Q: The target is a bacterial SDR family NAD(P)-dependent oxidoreductase, with this sequence: MTSKKDLDGALAWIDLTGKVAHVTGGAKGIGKGIATALAMAGARVMVSDINLEGAQAVAAEIGGAAMALDVTDRAAVDEAMTQTAEELGSLDILVNNAGVYIGYGGPVEQITDDMWKTL

The starting nanobody, numbered sequentially along its chain, is: QVQLVESGGGSVQAGGSLRLSCAASGSTLDNWTVGWFRQAPGKEREGVAALRTGTGFAYYADSVKGRFTVSLDNAKNTVYLQMNSLKPEDTALYYCAASSSPRGPLRRPENYDYWGQGTQVTVSA

Predicted structure:
């Protein structure tokens, strides 16, 4: 593993120091990977998931924060984004990883994919 | 009306542990913000640890991270502050606080509606 000092000159263009990210579905899988990468780039990361214990474990590994969040609850999502900004100082990056996939008919609520993306 | 009653304060030697309790009556604390503040003589009241019970988000002041843990026992309607590895600089009057609505950062005392009377913690060198 390369120390932050060793990377400052070579990789400074991938530097999220001072930025705040919220990763939904961050307790495992791709969400965990994204949260880890953002933290390694210097971001302060809020990890959310319906599995609070899993989100807490990831947050502990990366030095971030955690909360329980069910992304199908619009009011809870709005509140979680406000709380992230209030507690961590901003919300610069939202990774909407916790989606609902419906493989047949009916509308899919892609409720947050256009509103909060900054990447 | 919600009332908060602290207990568990006292004197302890540096390196010791204490557990503060804050019993709430008048309402359950589901989806509340609950927390602990402290005030040493001549200083402003500062946030120590707080919990958003609906999401499990916990705030800790940098000076207490890794040493203090805030929690809620829903069955007893009681907020706890477990304080380990205590230092003389942790000496203060500790207050329990609660609010039923989210507003602003958890560390700020103006964001809390209900307060206990405080319990003294004294840590000897």
């Amino acid at each position: 593993m390369t120390s932050k000092k060793d990377l400052d000159g070579a990789l400074a263009w991938i530097d999220l120091t001072g930025k705040v990210a919220h990763v939904t579905g961050g307790a495992k899988g791709i969400g965990k990977g994204i949260a880890t990468a953002l933290a390694m780039a210097g971001a302060r990361v809020m990890v959310s998931d319906i599995n609070l214990e899993g989100a807490q474990a990831v947050a502990a590994e990366i030095g971030g924060a955690a909360m329980a969040l069910d992304v199908t609850d619009r009011a809870a999502v709005d509140e979680a984004m406000t709380q992230t900004a209030e507690e961590l100082g901003s919300l610069d990056i939202l990774v909407n990883n916790a989606g609902v996939y419906i493989g047949y008919g009916g509308p899919v609520e892609q409720i947050t994919d256009d509103m909060w993306k900054t990447l | 009306q919600v009332q908060l009653v602290e207990s568990g304060g006292g004197s302890v030697q540096a390196g010791g542990s204490l557990r503060l309790s804050c019993a709430a009556s008048g309402s359950t604390l589901d989806n509340w913000t609950v927390g602990w503040f402290r005030q040493a003589p001549g200083k402003e009241r500062e946030g120590v640890a707080a919990l958003r019970t609906g999401t499990g988000f916990a705030y800790y002041a940098d000076s207490v991270k890794g040493r203090f843990t805030v929690s809620l026992d829903n069955a007893k309607n009681t907020v706890y502050l477990q304080m380990n590895s205590l230092k003389p600089e942790d000496t203060a009057l500790y207050y329990c606080a609660a609010s039923s609505s989210p507003r602003g950062p958890l560390r700020r005392p103006e964001n809390y509606d209900y307060w206990g009377q405080g319990t003294q913690v004294t840590v000897s060198a």

A: Every structure and binding verdict here comes from computation rather than experiment.

Q: Would the nanobody's Thr55→Tyr + Arg107→Trp variant outcompete the starting design?

A: No, it is predicted to lose badly. Thr55, in CDR2, shares a backbone hydrogen bond with target Ala68, while Arg107, in CDR3, has no steady contact. The variant finds no reliable pose, and either bulky ring could be responsible.

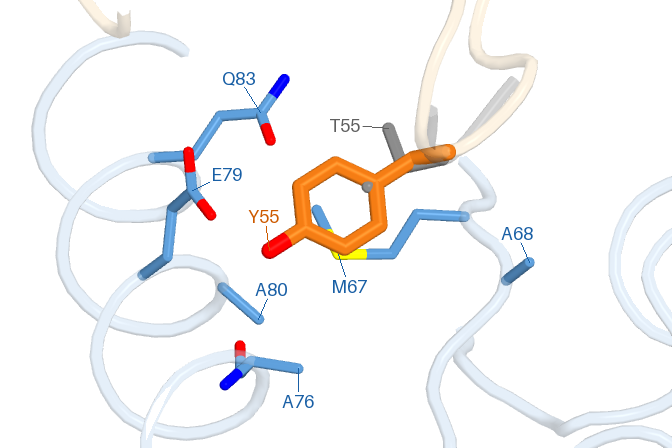
Thr55→Tyr overlaid on the starting pose near target Met67, Ala68 and Gln83, with the old side chain gray, the new orange and target residues blue. Dashes in these pictures mark polar contacts in a single prediction; some don't hold up in repeat predictions, and the text doesn't count them.

Q: What's the verdict on Arg52→Tyr?

A: Unfavourable, with much weaker predicted binding. CDR2's Arg52 rests against target Gln83, and with tyrosine the model cannot place the nanobody confidently. This interface may depend on arginine's reach or charge.

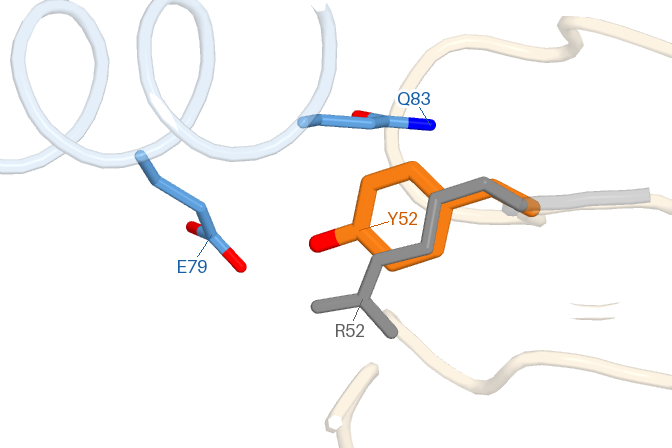
Arg52→Tyr overlaid on the starting pose near target Glu79 and Gln83.

Q: Does the Phe57→Leu variant hold onto the target as well as before?

A: No, it is expected to hold on far less well, with no dependable pose. Phe57, in CDR2, lies against target Met46, Ala65 and Glu87. Leucine is also hydrophobic, but probably cannot cover that surface as a flat ring does.

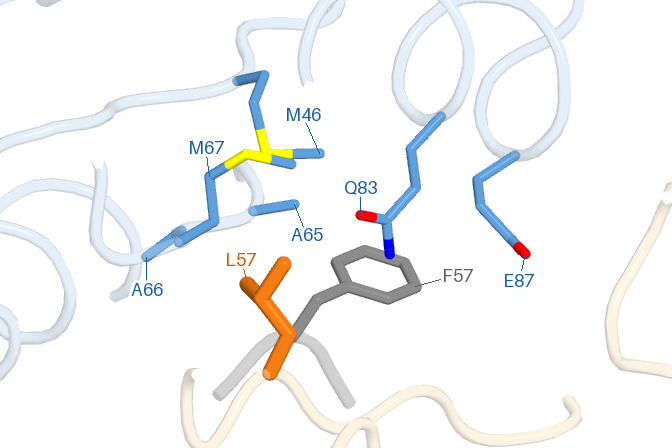
Phe57→Leu overlaid on the starting pose near target Met46, Ala65 and Glu87.

Q: Is it correct that Thr33→Asn + Pro105→Gly outperforms the incumbent, still the starting design?

A: Incorrect; it is predicted to underperform severely, and its placement becomes uncertain. Thr33, in CDR1, has no steady contact, and CDR3's Pro105 only grazes target Glu86 and Glu87. These contacts don't explain the loss, though glycine might loosen the loop.

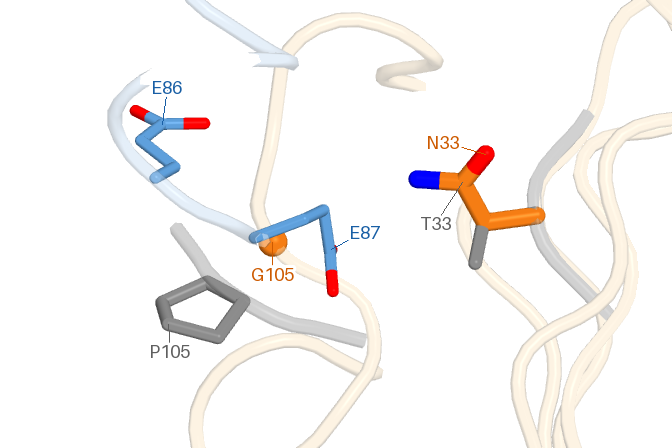
Thr33→Asn + Pro105→Gly overlaid on the starting pose, with target Glu86 and Glu87.

Q: Would Arg52→Glu + Thr55→Tyr outcompete the incumbent?

A: No, it would plausibly lose by far, as no convincing complex is predicted. Both positions held contacts, with target Gln83 and Ala68 respectively. Glutamate may be repelled by target Glu79 and tyrosine may crowd the backbone bond, but neither effect is isolated.

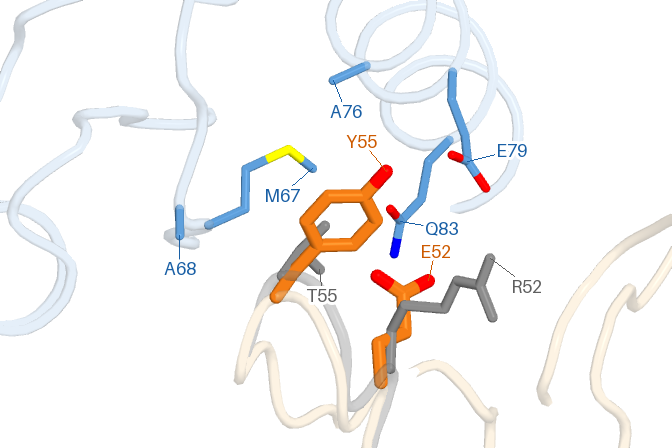
Arg52→Glu + Thr55→Tyr overlaid on the starting pose near target Ala68, Glu79 and Gln83.

Q: What's the verdict on Pro105→Glu + Leu106→His?

A: Strongly unfavourable in the prediction, with no settled pose. CDR3's Leu106 packs against target Glu87 and hydrogen-bonds to it through its own backbone. Histidine could disturb that fit, or the new glutamate could repel target Glu86 and Glu87.

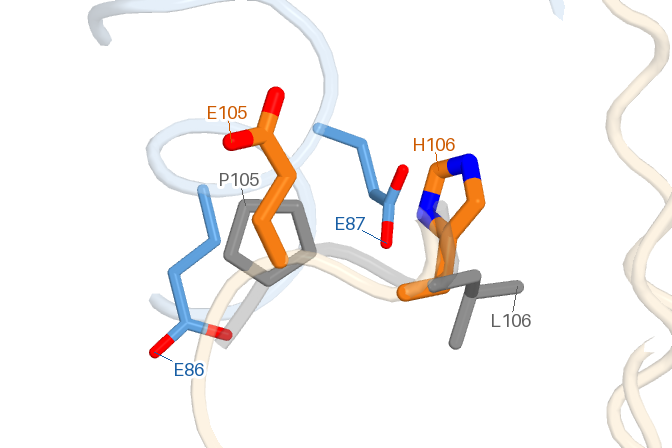
Pro105→Glu + Leu106→His overlaid on the starting pose near target Glu86 and Glu87.

Q: Does Phe57→Val + Pro105→Tyr hold on as well as before?

A: No, its predicted grip is far weaker and its position unresolved. Valine offers even less than leucine to cover target Met46 and Ala65, though tyrosine, replacing a lightly touching proline, may share the blame.

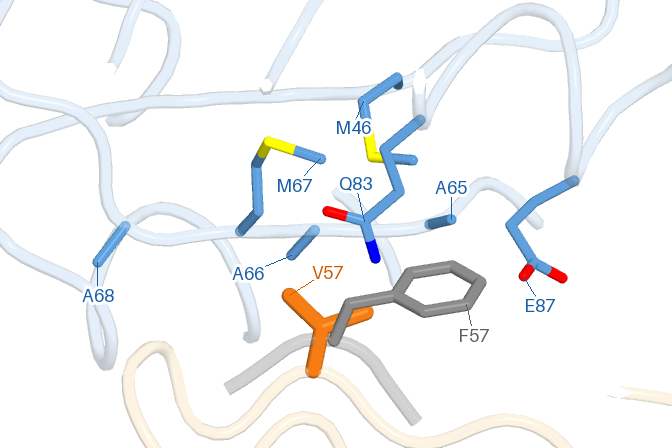
Phe57→Val + Pro105→Tyr overlaid on the starting pose, with target Met46, Ala65 and Glu87.

Q: Is it correct that Phe57→Leu + Gly104→Phe outperforms the incumbent?

A: Incorrect; it falls far short in the model, without a trustworthy pose. CDR3's Gly104 makes a backbone hydrogen bond to target Glu86, which a ring might disrupt. But Leu57 is damaging alone, so Phe104 cannot be judged. The starting design remains the incumbent.

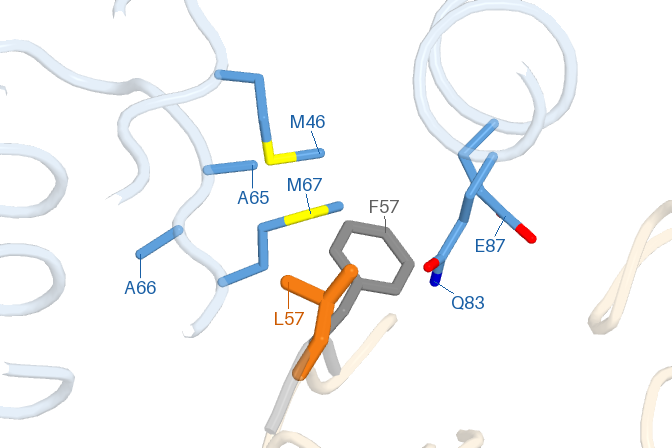
Phe57→Leu, from the double variant, overlaid on the starting pose near target Met46, Ala65 and Glu87.

Q: Would Thr55→Asn alone outcompete it?

A: Yes, by a wide predicted margin. Asn55 keeps the backbone bond with target Ala68, packs against Met67 and Ala68, and adds a hydrogen bond to Gln83. Its compact amide seems to bridge the target's strand and helix in a way threonine does not. This becomes the incumbent.

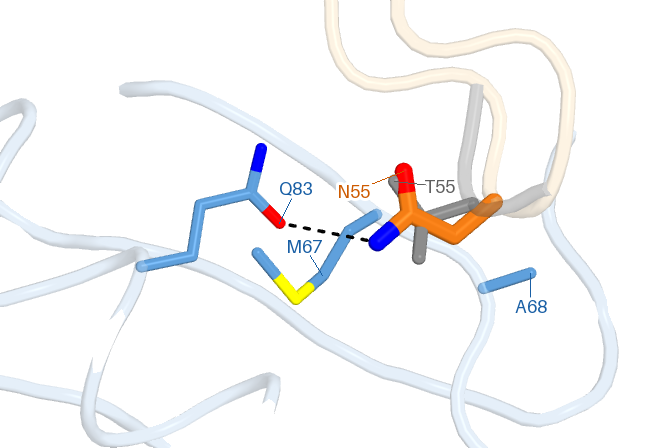
Thr55→Asn with target Met67, Ala68 and Gln83.

Q: What's the verdict on Ala58→Ile + Pro102→Arg?

A: Favourable: predicted binding improves. Neither original residue has a steady contact. Now CDR2's Ile58 brushes target Gln56, while CDR3's Arg102 forms salt bridges with Glu79 and Glu86 and lies against Gln83. The nanobody's Arg52 loses its packing on Gln83, and Asn55 its packing on Ala68. A positive charge on this acidic helix is the likelier source of the gain, though it isn't tested alone. Both substitutions carry forward.

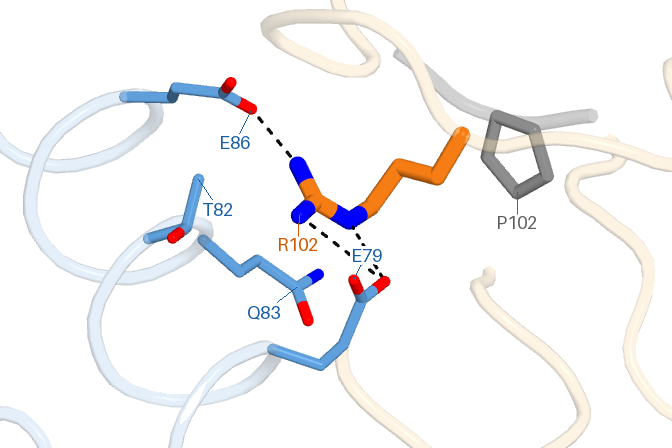
Pro102→Arg with target Glu79, Gln83 and Glu86.

Q: Does Arg52→Tyr + Pro105→Ala hold on as well as before?

A: Yes, and even better by prediction, so both stay. Position 52 only skims target Gln83 before and after. Ala105 trades proline's packing on Glu86 for light contact with Glu86 and Glu87, and the nanobody's Arg107 gains a hydrogen bond to Glu87's backbone. Tyr52, costly in round two, may be tolerated now that Arg102 covers Gln83, and alanine may let the loop settle. Neither can be credited separately.

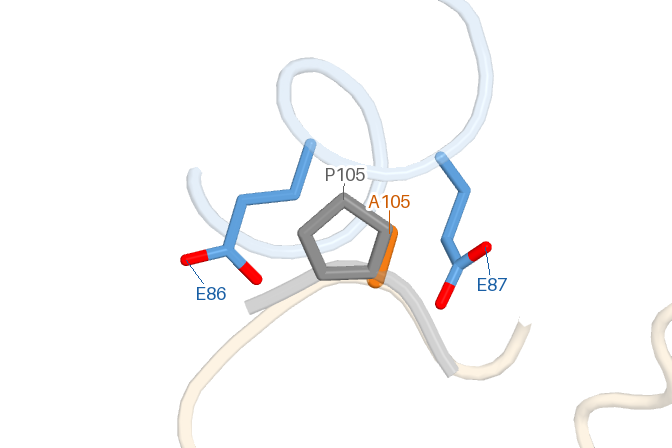
Pro105→Ala with target Glu86 and Glu87.

Q: Is it correct that Ile58→Leu + Arg107→Leu outperforms the new incumbent?

A: Incorrect; it is predicted to do far worse. Position 58 keeps its faint contact with target Gln56, but Leu107 loses arginine's salt bridge and hydrogen bond with Glu87. That loss probably dominates, despite new packing of the nanobody's Phe57 on target Met67.

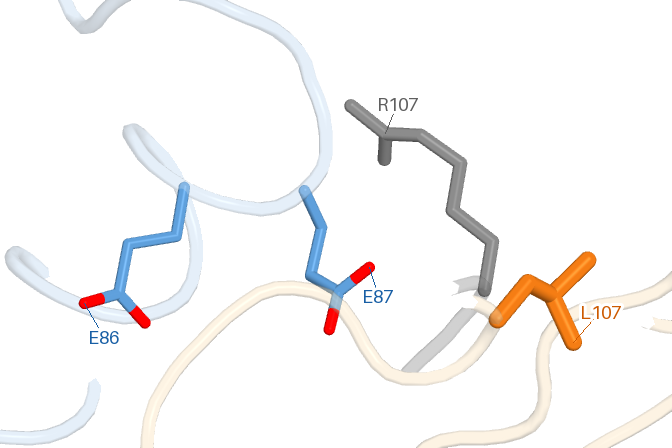
Arg107→Leu with target Glu86 and Glu87.

Q: Would Ala105→His outcompete the incumbent?

A: No, it is expected to lose. Where alanine hardly touches target Glu87, histidine packs against it and hydrogen-bonds to it, but the nanobody's Arg107 loses its own bonds to that residue. The new contact apparently displaces a more valuable one.

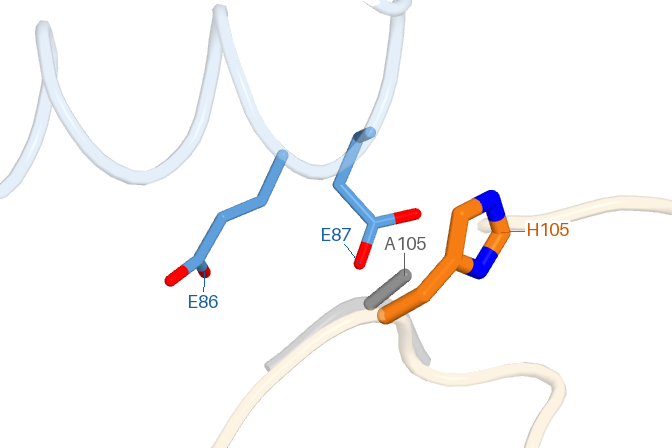
Ala105→His with target Glu86 and Glu87.

Q: What's the verdict on Asn55→Gly?

A: Unfavourable, with far weaker computed binding and no reliable pose. Glycine could in principle keep the backbone bond to target Ala68, but has no side chain for Met67 or Gln83, and may make CDR2 too flexible.

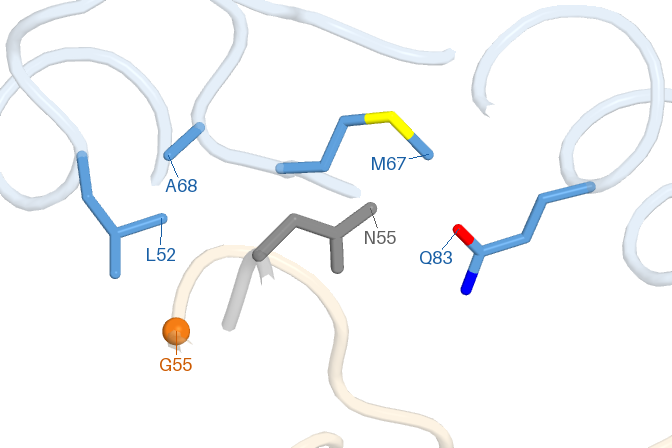
Asn55→Gly overlaid on the incumbent's pose near target Met67, Ala68 and Gln83.

Q: Does Asn55→Val + Arg102→Asn hold on as well as before?

A: No, it is predicted to hold on far less well, and its placement is uncertain. Valine has no amide for target Gln83, and asparagine lacks the length and charge to pair with Glu79 and Glu86. Either loss might suffice.

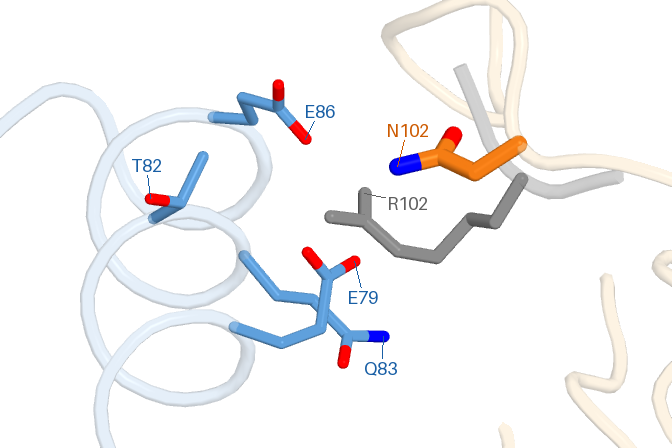
Arg102→Asn overlaid on the incumbent's pose near target Glu79, Gln83 and Glu86.

Q: Which design is best overall?

A: The round eleven design, carrying Arg52→Tyr + Thr55→Asn + Ala58→Ile + Pro102→Arg + Pro105→Ala. It has a confidently modelled interface and is predicted to bind far better than the start. Its sequence is: QVQLVESGGGSVQAGGSLRLSCAASGSTLDNWTVGWFRQAPGKEREGVAALYTGNGFIYYADSVKGRFTVSLDNAKNTVYLQMNSLKPEDTALYYCAASSSRRGALRRPENYDYWGQGTQVTVSA

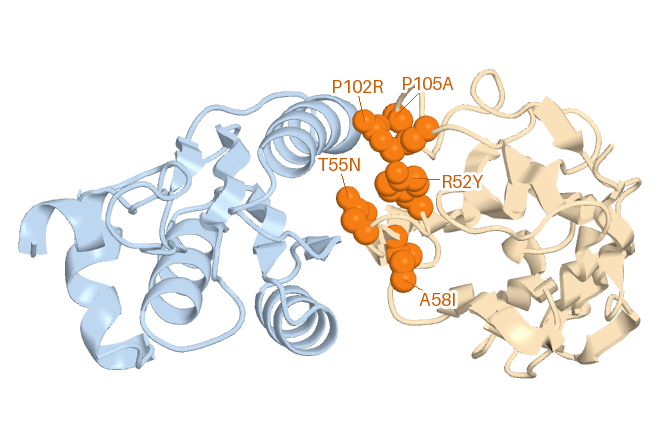
The final complex, with the target pale blue, the nanobody pale orange and the changed side chains as orange spheres.

Q: What does this target want from a binder?

A: The predictions favour a nanobody that grips both the target's acidic helix and the neighbouring strands. In CDR2, that means asparagine at 55, bonding to target Ala68 and Gln83 and packing on Met67, and phenylalanine at 57, against Met46, Gln83 and Glu87. In CDR3, it means arginine at 102 for target Glu79 and Glu86, and arginine at 107 for Glu87, which Leu106 also packs against and bonds through its backbone. Alanine at 105 seems to leave Arg107 room.

They disfavour smaller aliphatic residues at 57, glycine at 55 and histidine at 105. Paired substitutions suggest, less firmly, avoiding bulky or branched residues at 55, negative charge near the helix, and the loss of either CDR3 arginine. Position 52 depends on context, with tyrosine accepted only in the design whose other contacts are reinforced.